The target was the CipC protein from Mucorineae.

Target sequence: MGLFDKFSEQHGEVQNTAHEHKGHLSHELIAGAASFEAIKAYNKHCEENGKPVDHGTAKALLAGFAGMALDKLIETKGLDFIDKQKAKRHAEDEVKQYYEEEH

Starting minibinder sequence: SLEERIKELKELYEKAINGSYEQRIIFSNRAQDLFGGEDMSERMRKVFEKYSKIKPDNPEFIKSYYDDILKALQ

A model of the two together, with the target as the first chain:
């Protein structure tokens, strides 16, 4: 199972978890959900604007989309209980790993 | 070191303030990486809470964010 498929499953689990059970969601699972959204946003950005000129810029941009996706998930899904900084670092590492495997 | 992190932030700021949306996203995310660790001050935590809800889609946002980070380091 590829990394994007893993993130897609994690995203689905976050989306399908009932509000009263969201306290059981780990920062790793939430990071995977954010990684899924980040990769989608990155791909859309590249379709509209072209790919970044080098891999370092591409990874930095993808990490930025991961941070934005995480912030949105925390706010919209009521996930203020998680350690945001751990989830953010995890999501950034995951999307950078995804980028490296695809290039 | 703190000095190296401030230098990196300044370099990213200069790219973002006159640059593209990509550079502003990169600045915003890297600022949290450089100064948003578990040992960050309460003042810095409030800075990141303020700006995490705002998309970095114009230069005035970036200047305000940068200035607030520098103030929180004092």
């Amino acid at each position: 199972m590829g990394l994007f498929d893993k993130f897609s499953e994690q995203h689905g689990e976050v989306q399908n978890t009932a509000h009263e059970h969201k306290g059981h969601l780990s920062h790793e699972l939430i990071a995977g959900a954010a990684s899924f959204e980040a990769i989608k946003a990155y791909n859309k950005h590249c379709e509209e604007n072209g790919k970044p000129v080098d891999h370092g810029t591409a990874k930095a941009l993808l990490a930025g989309f991961a941070g934005m996706a995480l912030d949105k998930l925390i706010e919209t899904k009521g996930l203020d209980f998680i350690d945001k900084q751990k989830a953010k670092r995890h999501a950034e590492d995951e999307v950078k790993q995804y980028y490296e495997e695809e290039h | 070191s703190l000095e190296e992190r401030i230098k990196e932030l300044k370099e990213l700021y200069e790219k973002a303030i006159n640059g593209s949306y990509e550079q502003r996203i990169i600045f915003s995310n890297r600022a949290q990486d450089l100064f948003g660790g578990e040992d960050m001050s309460e003042r810095m935590r409030k800075v990141f809470e303020k700006y995490s809800k705002i998309k970095p889609d114009n230069p005035e946002f970036i200047k305000s964010y940068y200035d607030d980070i520098l103030k929180a380091l004092q």

Every structure and every effect on binding described here was predicted by computation, and none was measured.

Trial 1 changed binder Asp33 to Asn, in helix 2. The aspartate had formed a salt bridge with target Lys88 while lying near the like charge of target Glu92. Predicted affinity increased greatly, and the variant became the current lead. Asn33 hydrogen-bonded to both target residues. A neutral amide probably suited this mixed pair because it could engage the lysine without repelling the glutamate.

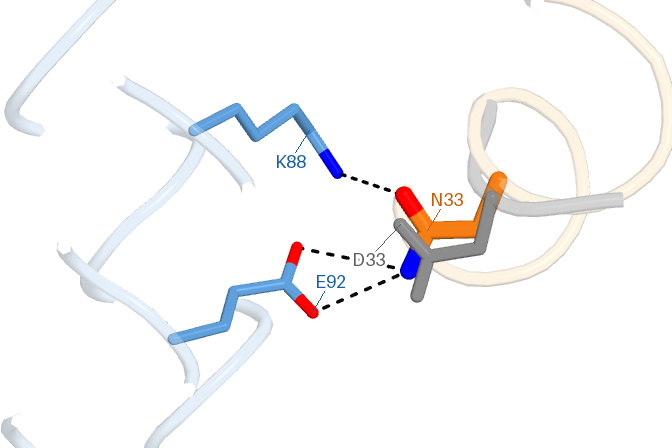
Binder Asp33 to Asn, with the old side chain in gray, the new one in orange, and target Lys88 and Glu92 in blue. Here and below, any dashes link polar atoms that lie close in one sampled model; the discussion ignores those that don't recur across predictions.

Trial 2 changed binder Ile26 to Leu, at a helix 2 position that rested against target Ala60 and Leu61. Predicted affinity decreased sharply, and the change was dropped. The variant could not be placed reliably on the target, leaving its contacts unknown. Since the two side chains match in size and are both hydrophobic, the position of the branch may have mattered.

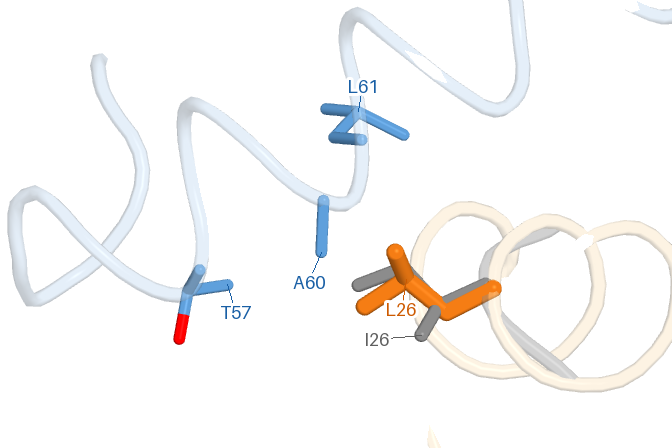
Binder Ile26 to Leu, laid onto the earlier pose beside target Thr57, Ala60 and Leu61.

Trial 3 combined two changes in binder helix 2, Ile26 to Asp and Asn29 to Thr. Ile26 had touched target Ala60 and Leu61, while Asn29 had lain against target Gly64 and hydrogen-bonded to target Lys88 and Glu92. The pair brought a large decrease in predicted affinity, and neither was kept. No dependable model of the complex emerged. A charge on a hydrophobic patch and the loss of an amide were both plausible costs, but their shares could not be separated.

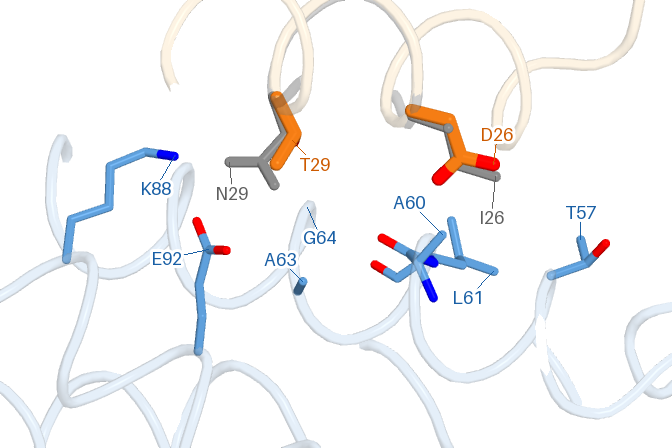
Binder Ile26 to Asp and Asn29 to Thr, superimposed on the earlier pose near target Ala60, Leu61, Gly64, Lys88 and Glu92.

In trial 4, the change was binder Asn33 to Tyr, replacing the amide that bonded to target Lys88 and Glu92. Predicted affinity decreased steeply, so Asn33 stayed. The tyrosine only grazed target Glu92. Binder Asn29 also lost its hydrogen bond to target Lys88, and binder Gln32 traded its packing against that lysine for a hydrogen bond. The ring was probably too bulky for this polar network.

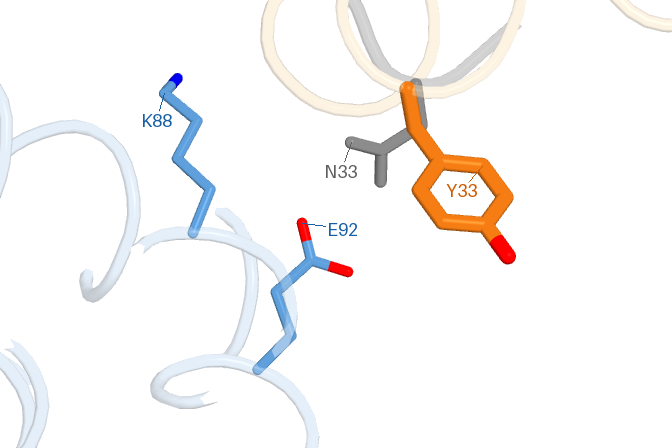
Binder Asn33 to Tyr, with target Lys88 and Glu92.

Trial 5 changed binder Ile25 to Val in helix 2, where the isoleucine contacted target Leu61, Gly64 and Met68 in the current lead. Predicted affinity increased, and Val25 was carried forward. Valine held those contacts and also reached target Phe65, as did binder Tyr21. With one less carbon at this position, the helix may have settled more comfortably over the target's glycine and its hydrophobic neighbors.

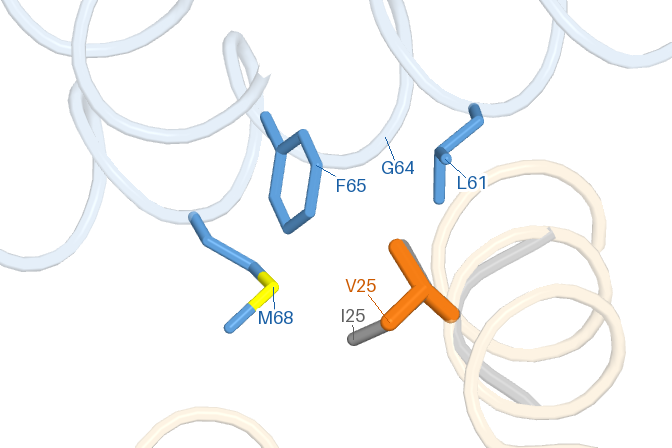
Binder Ile25 to Val, among target Leu61, Gly64, Phe65 and Met68.

Trial 6 changed binder Ser52 to Asn, in helix 3. The serine had sat against target Asp71. There was a decrease in predicted affinity, and the current lead stood. Asn52 made only glancing contact with target Asp71 and Lys84, suggesting that the larger side chain could not tuck in where serine had.

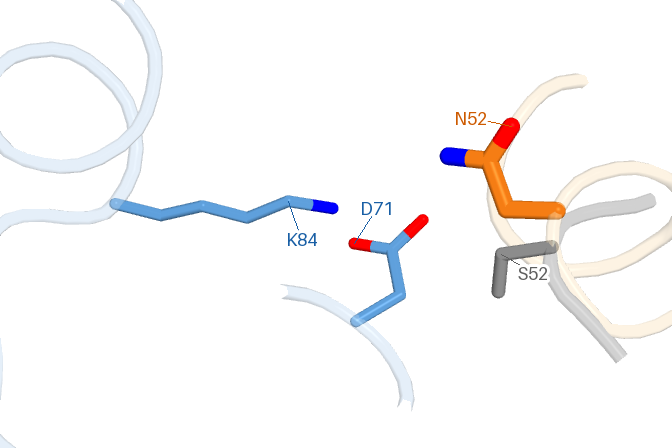
Binder Ser52 to Asn, near target Asp71 and Lys84.

Trial 7 changed binder Asn33 to Asp, putting the starting residue back in place of the amide that bonded to target Lys88 and Glu92. Predicted affinity decreased greatly, and Asn33 was retained. The salt bridge to the lysine returned along with the nearby like charge, and the backbone of binder Gly36 lost a hydrogen bond to target Gln85. As in trial 1, repulsion from the glutamate seemed to outweigh the salt bridge.

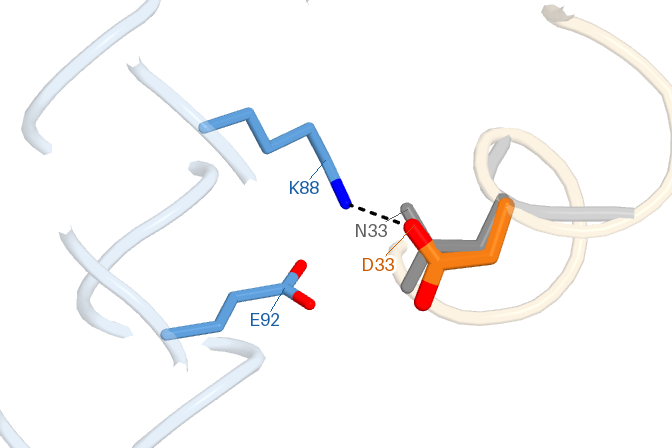
Binder Asn33 to Asp, facing target Lys88 and Glu92.

Trial 8 changed binder Asn29 to Asp, one helical turn from position 33. This asparagine had touched target Gly64 and hydrogen-bonded to target Lys88 and Glu92. A large decrease in predicted affinity followed, and the change was discarded. Asp29 stayed against the glycine and formed a salt bridge with the lysine, but lay close to the glutamate. The bond from binder Gly36 to target Gln85 was again lost. The same repulsion probably operated at both positions.

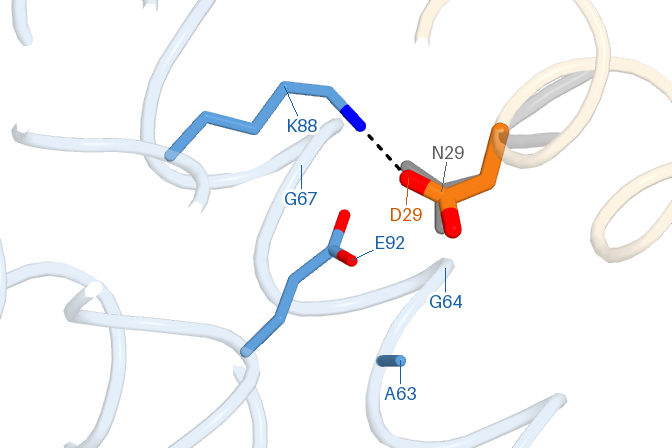
Binder Asn29 to Asp, with target Gly64, Lys88 and Glu92 among the surrounding residues.

In trial 9, the change was binder Glu22 to Phe, early in helix 2. The glutamate had hydrogen-bonded to target His45 and lain against target His45, Pro52 and Leu61. Predicted affinity decreased sharply, leaving the current lead in place. No trustworthy bound arrangement was found. Phenylalanine could not have supplied the same hydrogen bond, and its rigid ring may also have fitted poorly.

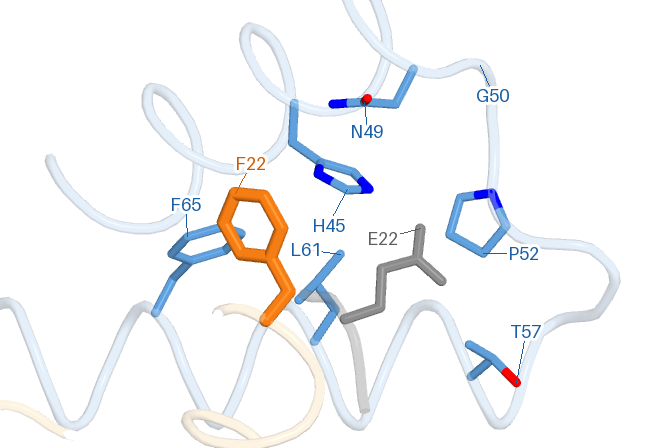
Binder Glu22 to Phe, in the region of target His45, Pro52 and Leu61.

Trial 10 changed binder Ile26 to Val, shortening the side chain that met target Ala60 and Leu61. The decrease in predicted affinity was large, and Ile26 remained. Valine reached only the alanine. Binder Glu22 also lost contact with target Pro52, and binder Val25 with target Phe65. Together with the leucine result, this suggested that the site depended on both the length and the branching of isoleucine.

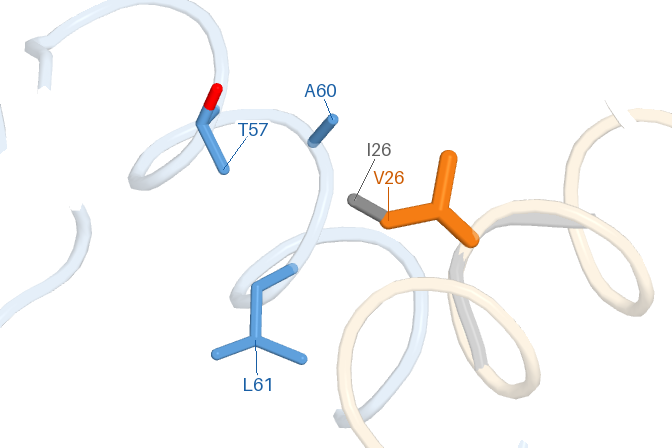
Binder Ile26 to Val, beside target Thr57, Ala60 and Leu61.

Trial 11 changed binder Gly36 to Thr, toward the end of helix 2, where the glycine backbone hydrogen-bonded to target Gln85. Predicted affinity decreased, so the glycine was kept. Thr36 leaned against the glutamine without making that bond. Its branched side chain may have held the backbone away or altered its local shape.

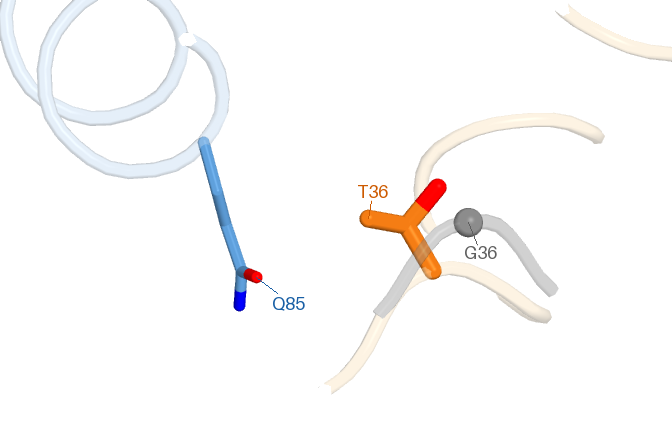
Binder Gly36 to Thr, with target Gln85.

Trial 12 paired binder Lys46 to Glu, in helix 3, with binder Lys55 to Glu, in a loop. Neither lysine had made a lasting contact with the target. Predicted affinity increased, and both changes entered the current lead. Glu46 likewise had no consistent target partner, and Glu55 only brushed target Met68, so the contacts did not explain the gain. The more negative overall charge might have contributed, but neither change could be credited alone.

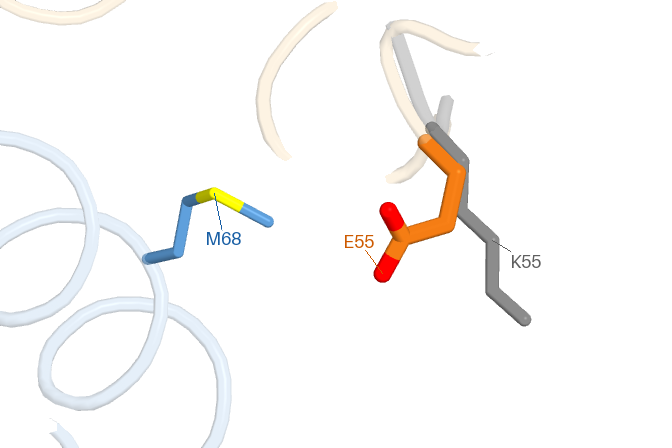
Binder Lys55 to Glu, near target Met68.

Trial 13 changed binder Val25 to Ile, the starting residue. Valine had contacted target Leu61, Gly64, Phe65 and Met68. Predicted affinity decreased steeply, and Val25 stayed. Isoleucine lost the phenylalanine contact and kept the others, mirroring trial 5. It had touched that ring in the starting design, so the contact was possible, but valine seemed to fit this surface more readily.

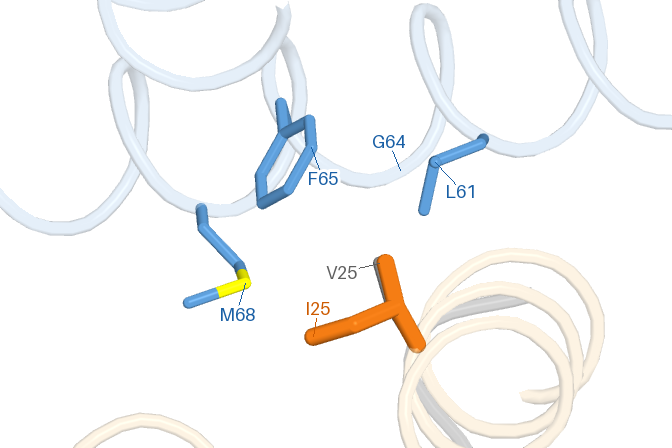
Binder Val25 to Ile, against target Leu61, Gly64, Phe65 and Met68.

Trial 14 changed binder Val25 to Trp, at the same contact with target Leu61, Gly64, Phe65 and Met68. This gave a large decrease in predicted affinity and was not adopted. The binder's placement became uncertain. Although hydrophobic, the indole was probably far too big for a space where even isoleucine fared worse than valine.

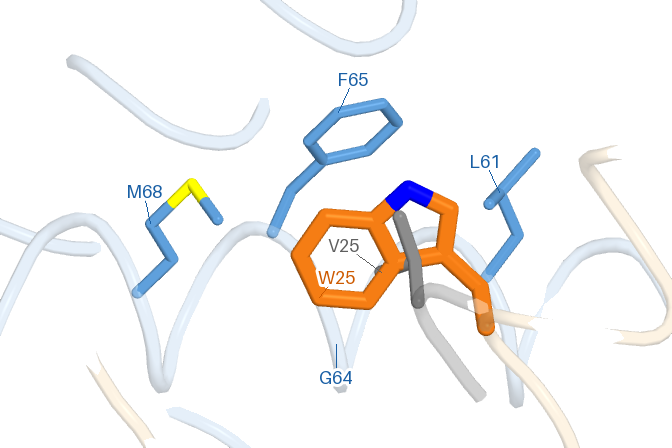
Binder Val25 to Trp, with target Leu61, Gly64, Phe65 and Met68.

In trial 15, the change was binder Glu55 to Phe, at the loop position that lightly touched target Met68. Predicted affinity decreased greatly, and the current lead kept Glu55. The phenylalanine found no stable partner on the target, while binder Val25 lost its packing with target Phe65 and binder Gln32 with target Lys88. The effect was probably indirect, perhaps through a shift in the loop or in how the binder sat.

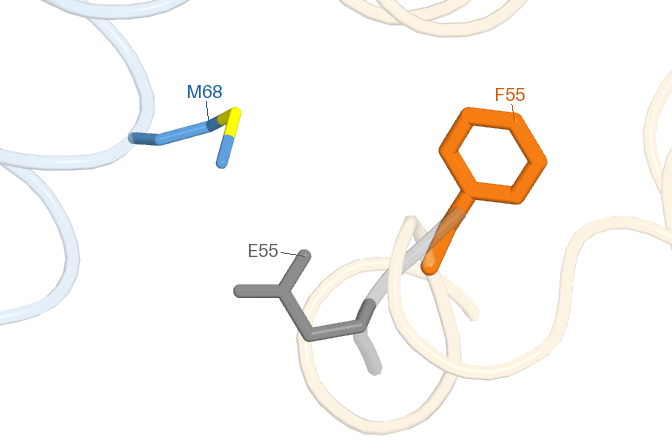
Binder Glu55 to Phe, with target Met68.

Trial 16 changed binder Gln32 to Gly, in helix 2. The glutamine had hydrogen-bonded to target Asp71 and lain along target Lys88. A sharp decrease in predicted affinity left the current lead as it was. Glycine made no persistent contact with the target. Losing the side chain's interactions was the likely cost, and glycine's flexibility may also have weakened the helix.

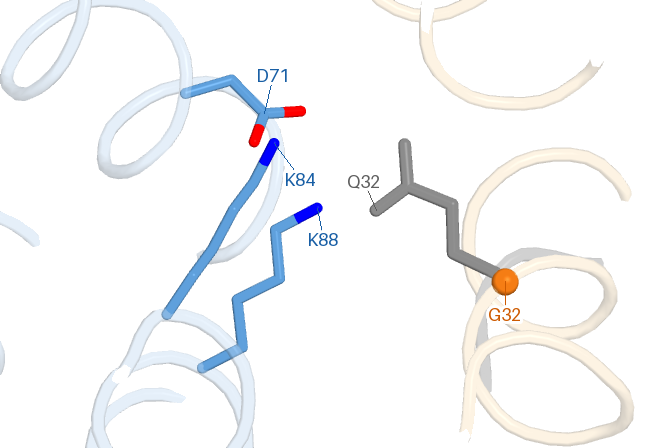
Binder Gln32 to Gly, near target Asp71, Lys84 and Lys88.

Trial 17 changed binder Gln23 to Asp, at a helix 2 position in faint contact with target Thr57. Predicted affinity decreased strongly, and Gln23 was retained. Asp23 had no regular target contact, but losing so light a touch hardly explained the result. Aspartate's weak helix preference, or its charge next to binder Glu22, might have played a part.

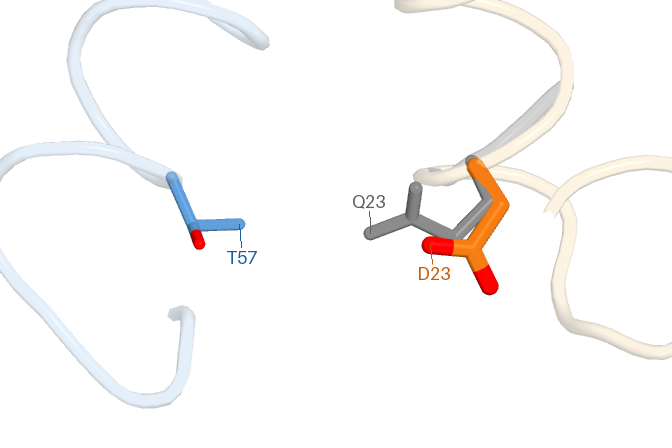
Binder Gln23 to Asp, with target Thr57.

Trial 18 changed binder Tyr21 to Leu in helix 2, where the tyrosine rested on target Phe65. Predicted affinity decreased by a wide margin, and the change was dropped. Leu21 only skimmed target His45. Binder Pro56 gained contact with target Met68, but binder Val25 also came away from target Phe65. Leucine probably lacked the reach and flat surface that had let tyrosine meet that ring.

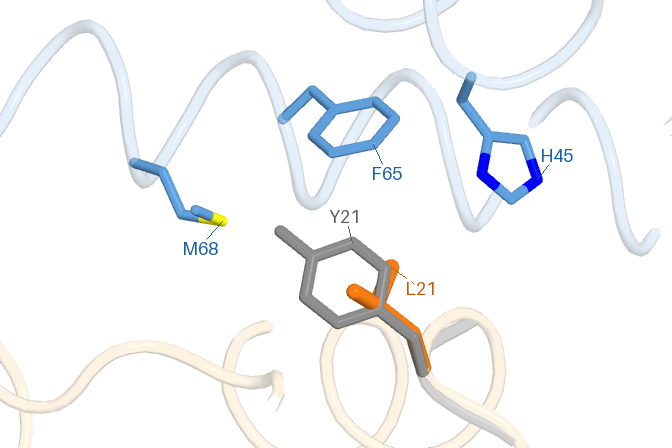
Binder Tyr21 to Leu, among target His45, Phe65 and Met68.

The best design overall was the one from trial 12, carrying Ile25 to Val, Asp33 to Asn, Lys46 to Glu and Lys55 to Glu. Its predicted affinity was far above that of the starting design, and its interface was modelled with confidence.

Final sequence: SLEERIKELKELYEKAINGSYEQRVIFSNRAQNLFGGEDMSERMREVFEKYSKIEPDNPEFIKSYYDDILKALQ

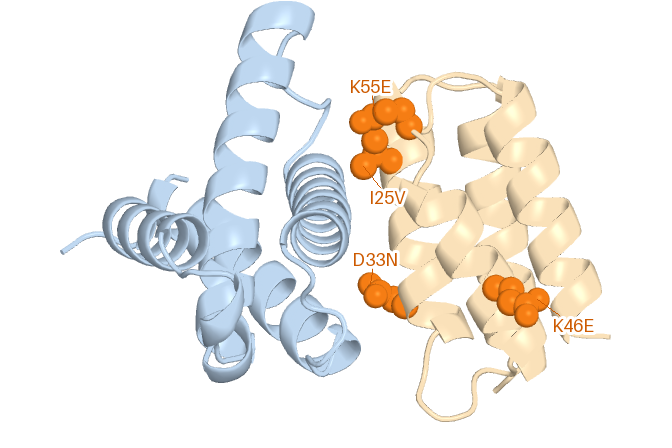
The whole final complex, with the target in pale blue, the binder in pale orange, and side chains that differ from the start as orange spheres.

The predictions favored a binder whose helix 2 carried most of the interface, beginning with closely fitted hydrophobic side chains. These were an aromatic Tyr21 against target Phe65, a compact Val25 over target Leu61, Gly64, Phe65 and Met68, and Ile26 against target Ala60 and Leu61. Hydrophobicity alone was not enough, since larger residues at binder position 25, leucine or valine at 26, and leucine at 21 all decreased predicted affinity. Beside this patch, binder Glu22, with its hydrogen bond to target His45, was preferred to phenylalanine.

Farther along the helix, the predictions favored neutral amides: binder Asn29 and Asn33 bonding to both target Lys88 and Glu92, and binder Gln32 bonding to target Asp71. Aspartate at 29 or 33 was disfavored despite its salt bridge, as were a bulky ring at 33 and glycine at 32. Around the binder's edges, the predictions favored keeping Gly36 and Ser52 small, retaining Gln23 over aspartate, and avoiding phenylalanine at 55. The change from lysine to glutamate at binder positions 46 and 55 was favored as a pair, for reasons the contacts left open.